This site on a histidine kinase from Tenacibaculum poses a problem of mixed chemistry. Its helices present leucines, a phenylalanine and an isoleucine alongside histidines, lysines and glutamates, so a binder has to cover greasy surface while accommodating polar groups.

The target sequence: MIQPNLTYIQKLANGDKDFEQQLLAVIQKEFPTEKTLYFNLLKEKKYNELAELIHKIKHKFTILGLEKETILASNFEKDIKEQNFNLQEKFETILNTISDFLTTI

The starting design, an 84-residue minibinder: MSKKKRKKQRNLRKFILGLYLFFQKMMEEYRKGKISFKELEKVFEFIIKILDEFKGFPGVADFAELVIDLIEDDFEYAKEKEEQ

Predicted complex (target, then binder):
């Protein structure tokens, strides 16, 4: 079950609520643009650029406590350079789950 | 914890976040061909040296370690691309 959460952010902030909001603001600002760009690069078949973007998006998986999904993203990043799309559906499910999570917080 | 100590920790967290965001910008400039890999490497080594100092600071060490891990991962990505 894909469960984005704030546990890691809260640990990093050590009680500093302003810092928690700073980290969240960076993610909330950047993630929607990155998700849109992901689908655009996929449609345009720009796979080297897409792999670079997946690498950047993976940082947000890590920060949102998605350890297994970070590993999946790393594997998809390598696969996409070889035009192997076996992990595409799972990766996009993670993207949608993060989008939904960000609207609830 | 004292008011002065809490303020120092907040300032350090903001600084570490700033270093991360700066490196992300340098990675973008590298990907666009606006800076060389050698220039990116110098920035990477500079930032790592600074972040290593913060691993000894209570309240910020975990964030410094995260940022180290993230920029090392990005730098290794760039290095592998250069070796191809």
């Amino acid at each position: 079950m894909i469960q984005p959460n704030l546990t890691y952010i809260q640990k990093l902030a050590n009680g500093d609520k302003d810092f928690e909001q700073q980290l969240l603001a960076v993610i909330q600002k950047e993630f929607p643009t990155e998700k849109t760009l992901y689908f655009n690069l996929l449609k345009e078949k720009k796979y080297n650029e897409l792999a670079e973007l997946i690498h950047k998006i993976k940082h947000k998986f890590t920060i949102l406590g998605l350890e297994k999904e970070t590993i999946l993203a790393s594997n998809f990043e390598k696969d996409i350079k070889e035009q192997n799309f076996n992990l595409q559906e799972k990766f996009e499910t993670i993207l949608n789950t993060i989008s939904d999570f960000l609207t609830t917080i | 914890m004292s008011k002065k100590k809490r303020k120092k920790q907040r300032n350090l967290r903001k600084f570490i976040l700033g270093l991360y965001l700066f490196f992300q910008k340098m990675m973008e400039e590298y990907r666009k061909g606006k800076i060389s890999f050698k220039e990116l490497e110098k920035v990477f080594e500079f930032i790592i040296k600074i972040l290593d100092e913060f691993k000894g600071f209570p309240g910020v060490a975990d964030f410094a370690e995260l940022v180290i891990d993230l920029i090392e991962d990005d730098f290794e990505y760039a290095k592998e691309k250069e070796e191809q």

Every structure and binding outcome here is computed, and nothing has been measured. The binder meets the target through helices 1 and 3. Each candidate adds substitutions to the parent sequence, meaning the best design so far.

Does R10Y+F63V damage binding? Prediction: it does; binding suffers. Binder Phe63 rests against target Leu12, Phe19 and Leu23, while the shorter valine reaches only Phe19. Tyr10 lies against target Asp16 as the arginine did, so thinner hydrophobic packing at 63 is the likelier cause.

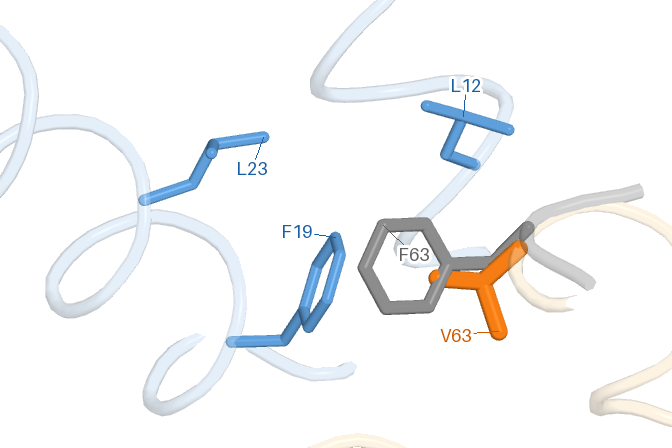
F63V near target Leu12, Phe19 and Leu23, with the old side chain gray, the new one orange and target residues blue. Here and below, any dashes link polar atoms that lie close in one sampled model; the text goes by what most predictions agree on, which may be fewer bonds.

How would binding shift with D62S+L66M? Prediction: it would likely weaken. In helix 3, methionine keeps Leu66's contacts with target Tyr8 and Leu12, and position 62 is marginal as either aspartate or serine. The contacts offer no clear explanation.

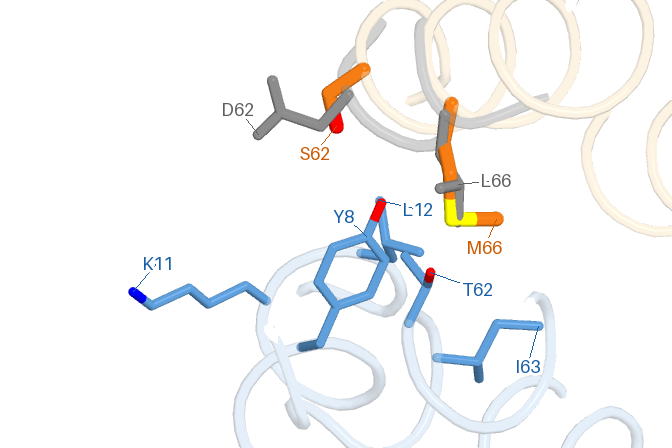
L66M and D62S with target Tyr8, Lys11, Leu12, Thr62 and Ile63.

Is the R10Y+D62M candidate a poorer binder than the parent sequence? Prediction: yes, a poorer binder. Met62 settles against target Tyr8, Lys11 and Leu12, but Tyr10 only grazes the region around target Asp16. Removing a positive charge beside that aspartate may cost more than the added packing returns.

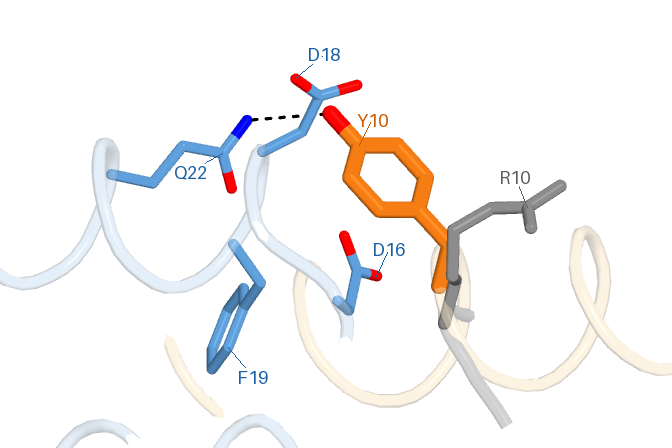
R10Y with target Asp16, Asp18, Phe19 and Gln22.

What would you expect from L17A+Y20H? Prediction: much weaker binding. In helix 1 of the parent sequence, Leu17 leans on target Phe19 and Tyr20 hydrogen-bonds to target His59. Both side chains shrink, and the complex can no longer be modelled with confidence, so their effects cannot be separated.

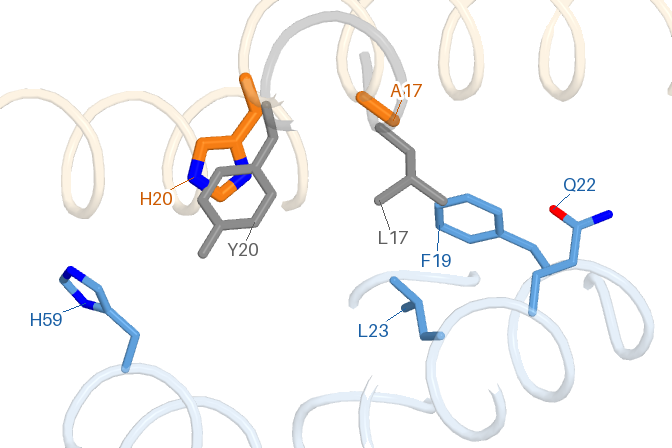
L17A and Y20H with target Phe19, Gln22, Leu23 and His59.

Does D62S+K81L strengthen the binder's hold? Prediction: no, binding gets weaker. Leucine cannot make binder Lys81's salt bridge to target Glu52 and finds no steady replacement contact. That may matter, although D62S, again just brushing target Leu12, also appears in an earlier weaker candidate.

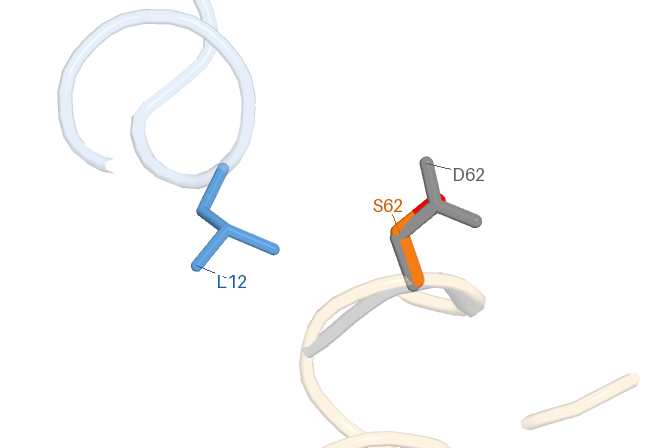
D62S beside target Leu12, with the old binder laid onto the new pose.

Does R10I+F63L+L66V+D74Y harm binding? Prediction: it does. Binder Leu63 keeps only target Phe19, Val66 loses target Tyr8, and Ile10 hardly meets target Asp16. Tyr74 exchanges the aspartate's hydrogen bonds to target His55 and His59 for a bond to Glu34 and contact with Lys56. Both hydrophobic and polar losses could contribute.

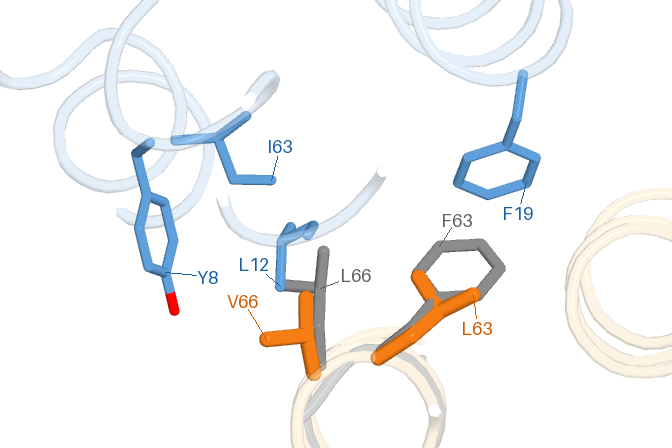
L66V and F63L with target Tyr8, Leu12, Phe19 and Ile63, the old binder laid onto the new pose.

Which way would L70F+E82Y move binding? Prediction: it would probably strengthen. Binder Leu70 packs against target His59, and the broader phenylalanine ring extends to Thr62 and Ile63 as well. Position 82 has no steady contact before or after, which points to better coverage from 70 as the likely benefit. Both substitutions enter the parent sequence.

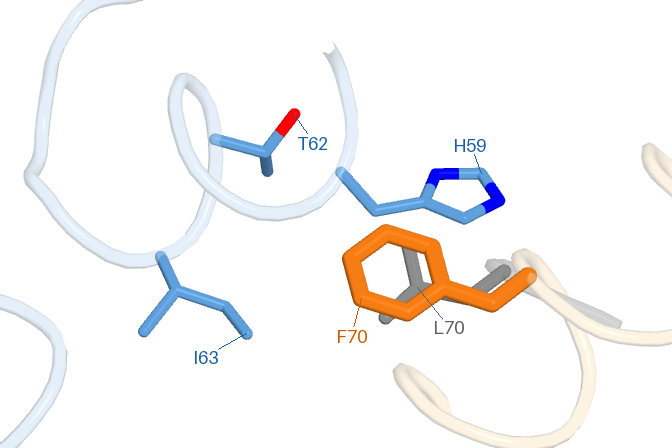
L70F with target His59, Thr62 and Ile63.

Does Y20H+L21Y+D62L+L66A make a poorer binder? Prediction: yes, far poorer. Ala66 gives up most of leucine's packing on target Tyr8 and Leu12, and His20 loses an already faint contact with target His59. Tyr21 gains packing on target Val26, and Leu62 on Lys11 and Leu12, but these apparently cannot compensate.

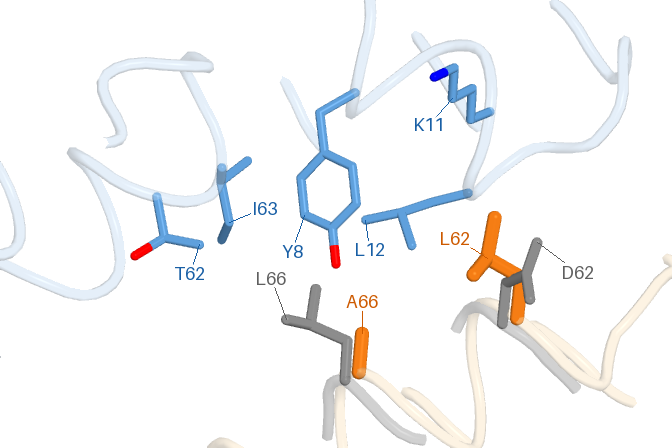
L66A and D62L with target Tyr8, Lys11, Leu12, Thr62 and Ile63.

What should we expect from Y30L+Y77F? Prediction: stronger binding, probably. Without its hydroxyl, binder residue 77 loses a hydrogen bond to the backbone of target Glu52. The ring stays against Glu52 and His55 and trades target Lys81 for target Glu77. Meanwhile, binder Lys81 gains a salt bridge to Glu52, and Tyr82 packs against and hydrogen-bonds to it.

This rearrangement may explain the gain, though position 30, which has no steady target contact, could act through the binder's fold. Both substitutions are kept.

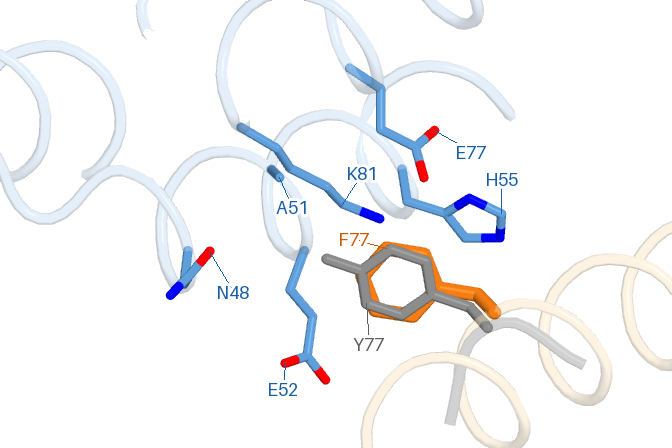
Y77F with target Asn48, Ala51, Glu52, His55, Glu77 and Lys81.

Does Y20W+V67I+D73S+K81Q tighten the interaction? Prediction: yes, it strengthens binding. Where Tyr20 only skims target His59, the larger tryptophan packs against target Ile63, a plausible hydrophobic gain. Ser73 gives up the aspartate's salt bridge to target Lys58 and its packing on His59, but hydrogen-bonds to His55 through both side chain and backbone.

Binder Gln81 trades lysine's links to target Asn48 and Glu52 for a hydrogen bond to target Lys81. Position 67 stays out of steady contact. No substitution can take sole credit, and all four carry forward.

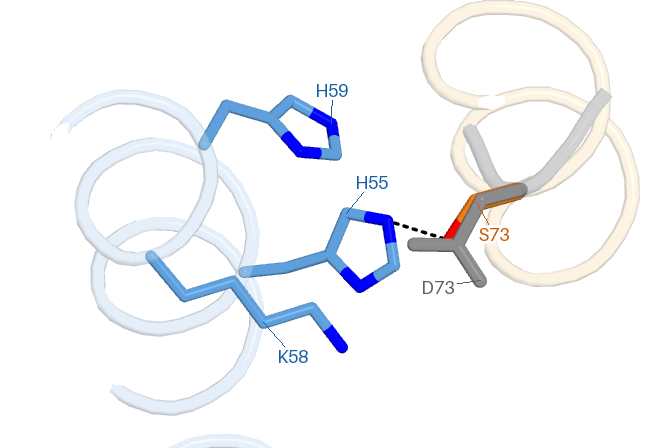
D73S with target His55, Lys58 and His59.

Is binding damaged by R31A+F63Q? Prediction: it is; binding suffers. Alanine removes binder Arg31's salt bridge to target Glu49 and most of its contact with Glu52. Gln63 still meets target Leu12 and Phe19, even hydrogen-bonding to the Leu12 backbone, but a polar amide probably suits these greasy neighbors less well than a phenyl ring.

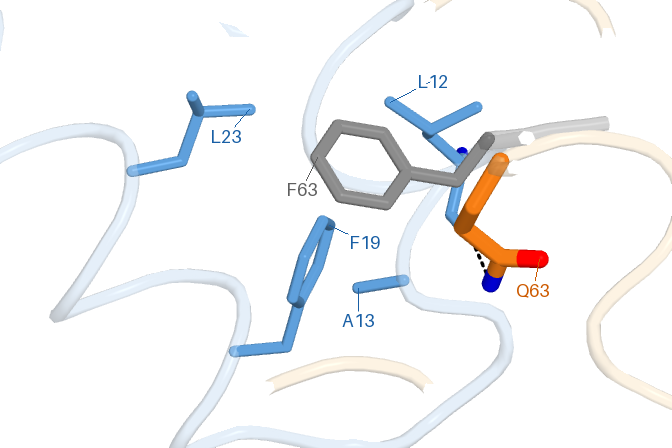
F63Q with target Leu12, Ala13, Phe19 and Leu23.

How would binding respond to S2T+R10S? Prediction: it would probably not shift. Binder position 2 lies in a loop with no steady target contact. Ser10 replaces arginine's packing on target Asp16 with a hydrogen bond, suggesting that a polar partner suffices and the charge is dispensable. The parent sequence stays as it is.

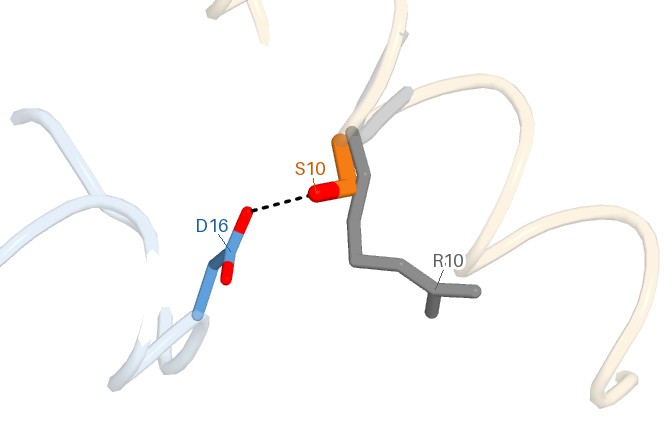
R10S beside target Asp16.

Is R13I+F77D a poorer binder than the parent sequence? Prediction: yes, by a wide margin. Binder Arg13 forms a salt bridge with target Asp16 and lies against Ala13 and Phe19, while Phe77 covers target Ala51, Glu52, His55, Glu77 and Lys81. The candidate yields no reliable bound structure. Isoleucine cannot form the bridge, and aspartate would put negative charge near glutamates, so either could be responsible.

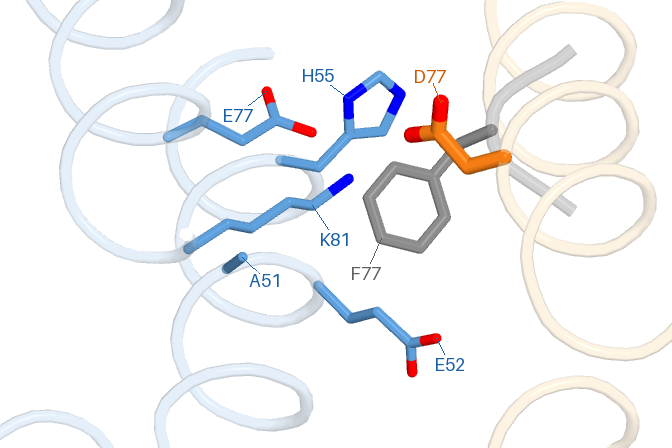
F77D with target Ala51, Glu52, His55, Glu77 and Lys81.

What would you expect with L21Y+L66F? Prediction: much weaker binding. Tyr21 swaps leucine's packing on target Val26 for a hydrogen bond to Glu30, and Phe66 adds target Ile63 to Tyr8 and Leu12. Elsewhere, binder Arg10, Arg13 and Leu17 lose packing on target Asp16, Ala13 and Phe19, respectively. Despite some new salt bridges, the bulkier rings may be unseating helix 1.

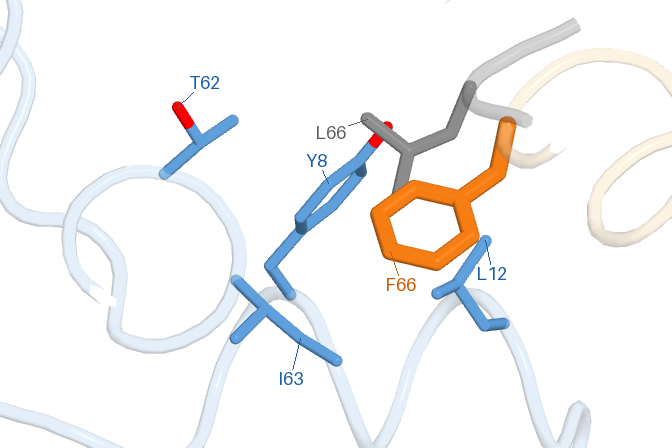
L66F with target Tyr8, Leu12, Thr62 and Ile63.

Does L17I+F77V strengthen the binder's grip? Prediction: no, binding gets weaker. Ile17 keeps target Phe19 and Gln22 but misses Val26, and Val77 retains only target His55 from the ring's broad footprint. Both remain hydrophobic, so shape and reach seem to matter.

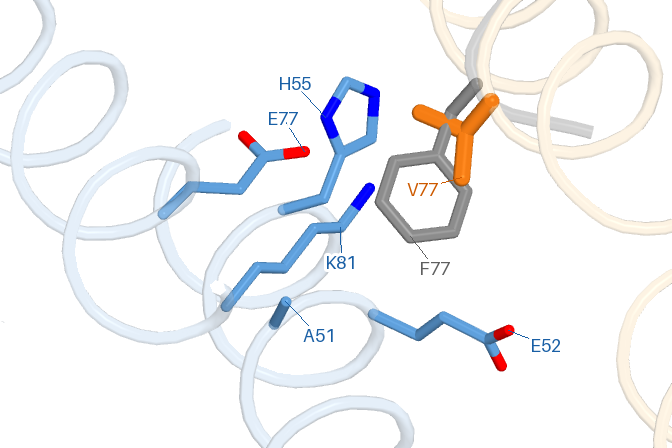
F77V with target Ala51, Glu52, His55, Glu77 and Lys81.

Does R13K+F77H impair binding? Prediction: it does. Lys13 stays against target Phe19 and hydrogen-bonds to the Ala13 backbone, but loses the Asp16 salt bridge despite keeping its charge. The smaller, more polar His77 packs only against target Glu52, and binder Tyr82 loses its packing there. Either substitution could account for the decline.

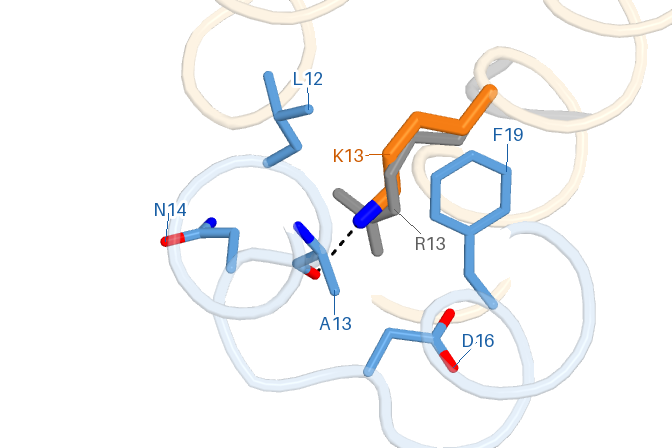
R13K with target Leu12, Ala13, Asn14, Asp16 and Phe19.

The best design overall carries Y20W+Y30L+V67I+L70F+D73S+Y77F+K81Q+E82Y. It is predicted to bind far better than the starting design, with a confidently modelled interface.

Its sequence: MSKKKRKKQRNLRKFILGLWLFFQKMMEELRKGKISFKELEKVFEFIIKILDEFKGFPGVADFAELIIDFIESDFEFAKEQYEQ

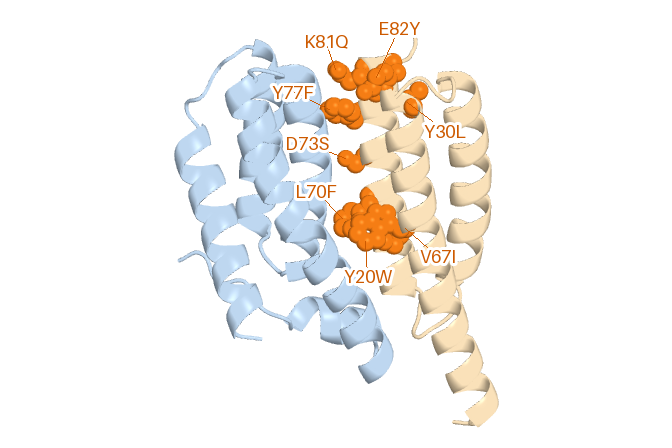
The final complex, with the target pale blue, the binder pale orange and side chains that differ from the start as orange spheres.

For this target, the predictions favor a well-fitted hydrophobic face, though every substitution was judged in combination with others. Binder Phe63 and Leu66 cover target Tyr8, Leu12 and Phe19, with Leu17 and Leu21 extending the packing to Val26. Large aromatics suit positions 20 and 70, where tryptophan and phenylalanine reach target Ile63. Binder Phe77 spreads across the surface around target Glu52 and His55.

The favored polar contacts pair binder Arg13 with target Asp16, Arg31 with Glu49, Ser73 with His55, and Asp74 with His55 and His59. Binder Gln81 and Tyr82 add hydrogen bonds to target Lys81 and Glu52, and position 10 appears to accept either arginine or serine.

The predictions argue against smaller side chains at binder positions 63 and 77, histidine at 20, tyrosine at 21, and replacing Arg13 or Leu17. Leu66 also looks best left alone, since every candidate that changes it is predicted to bind less well, whether the replacement is smaller or larger.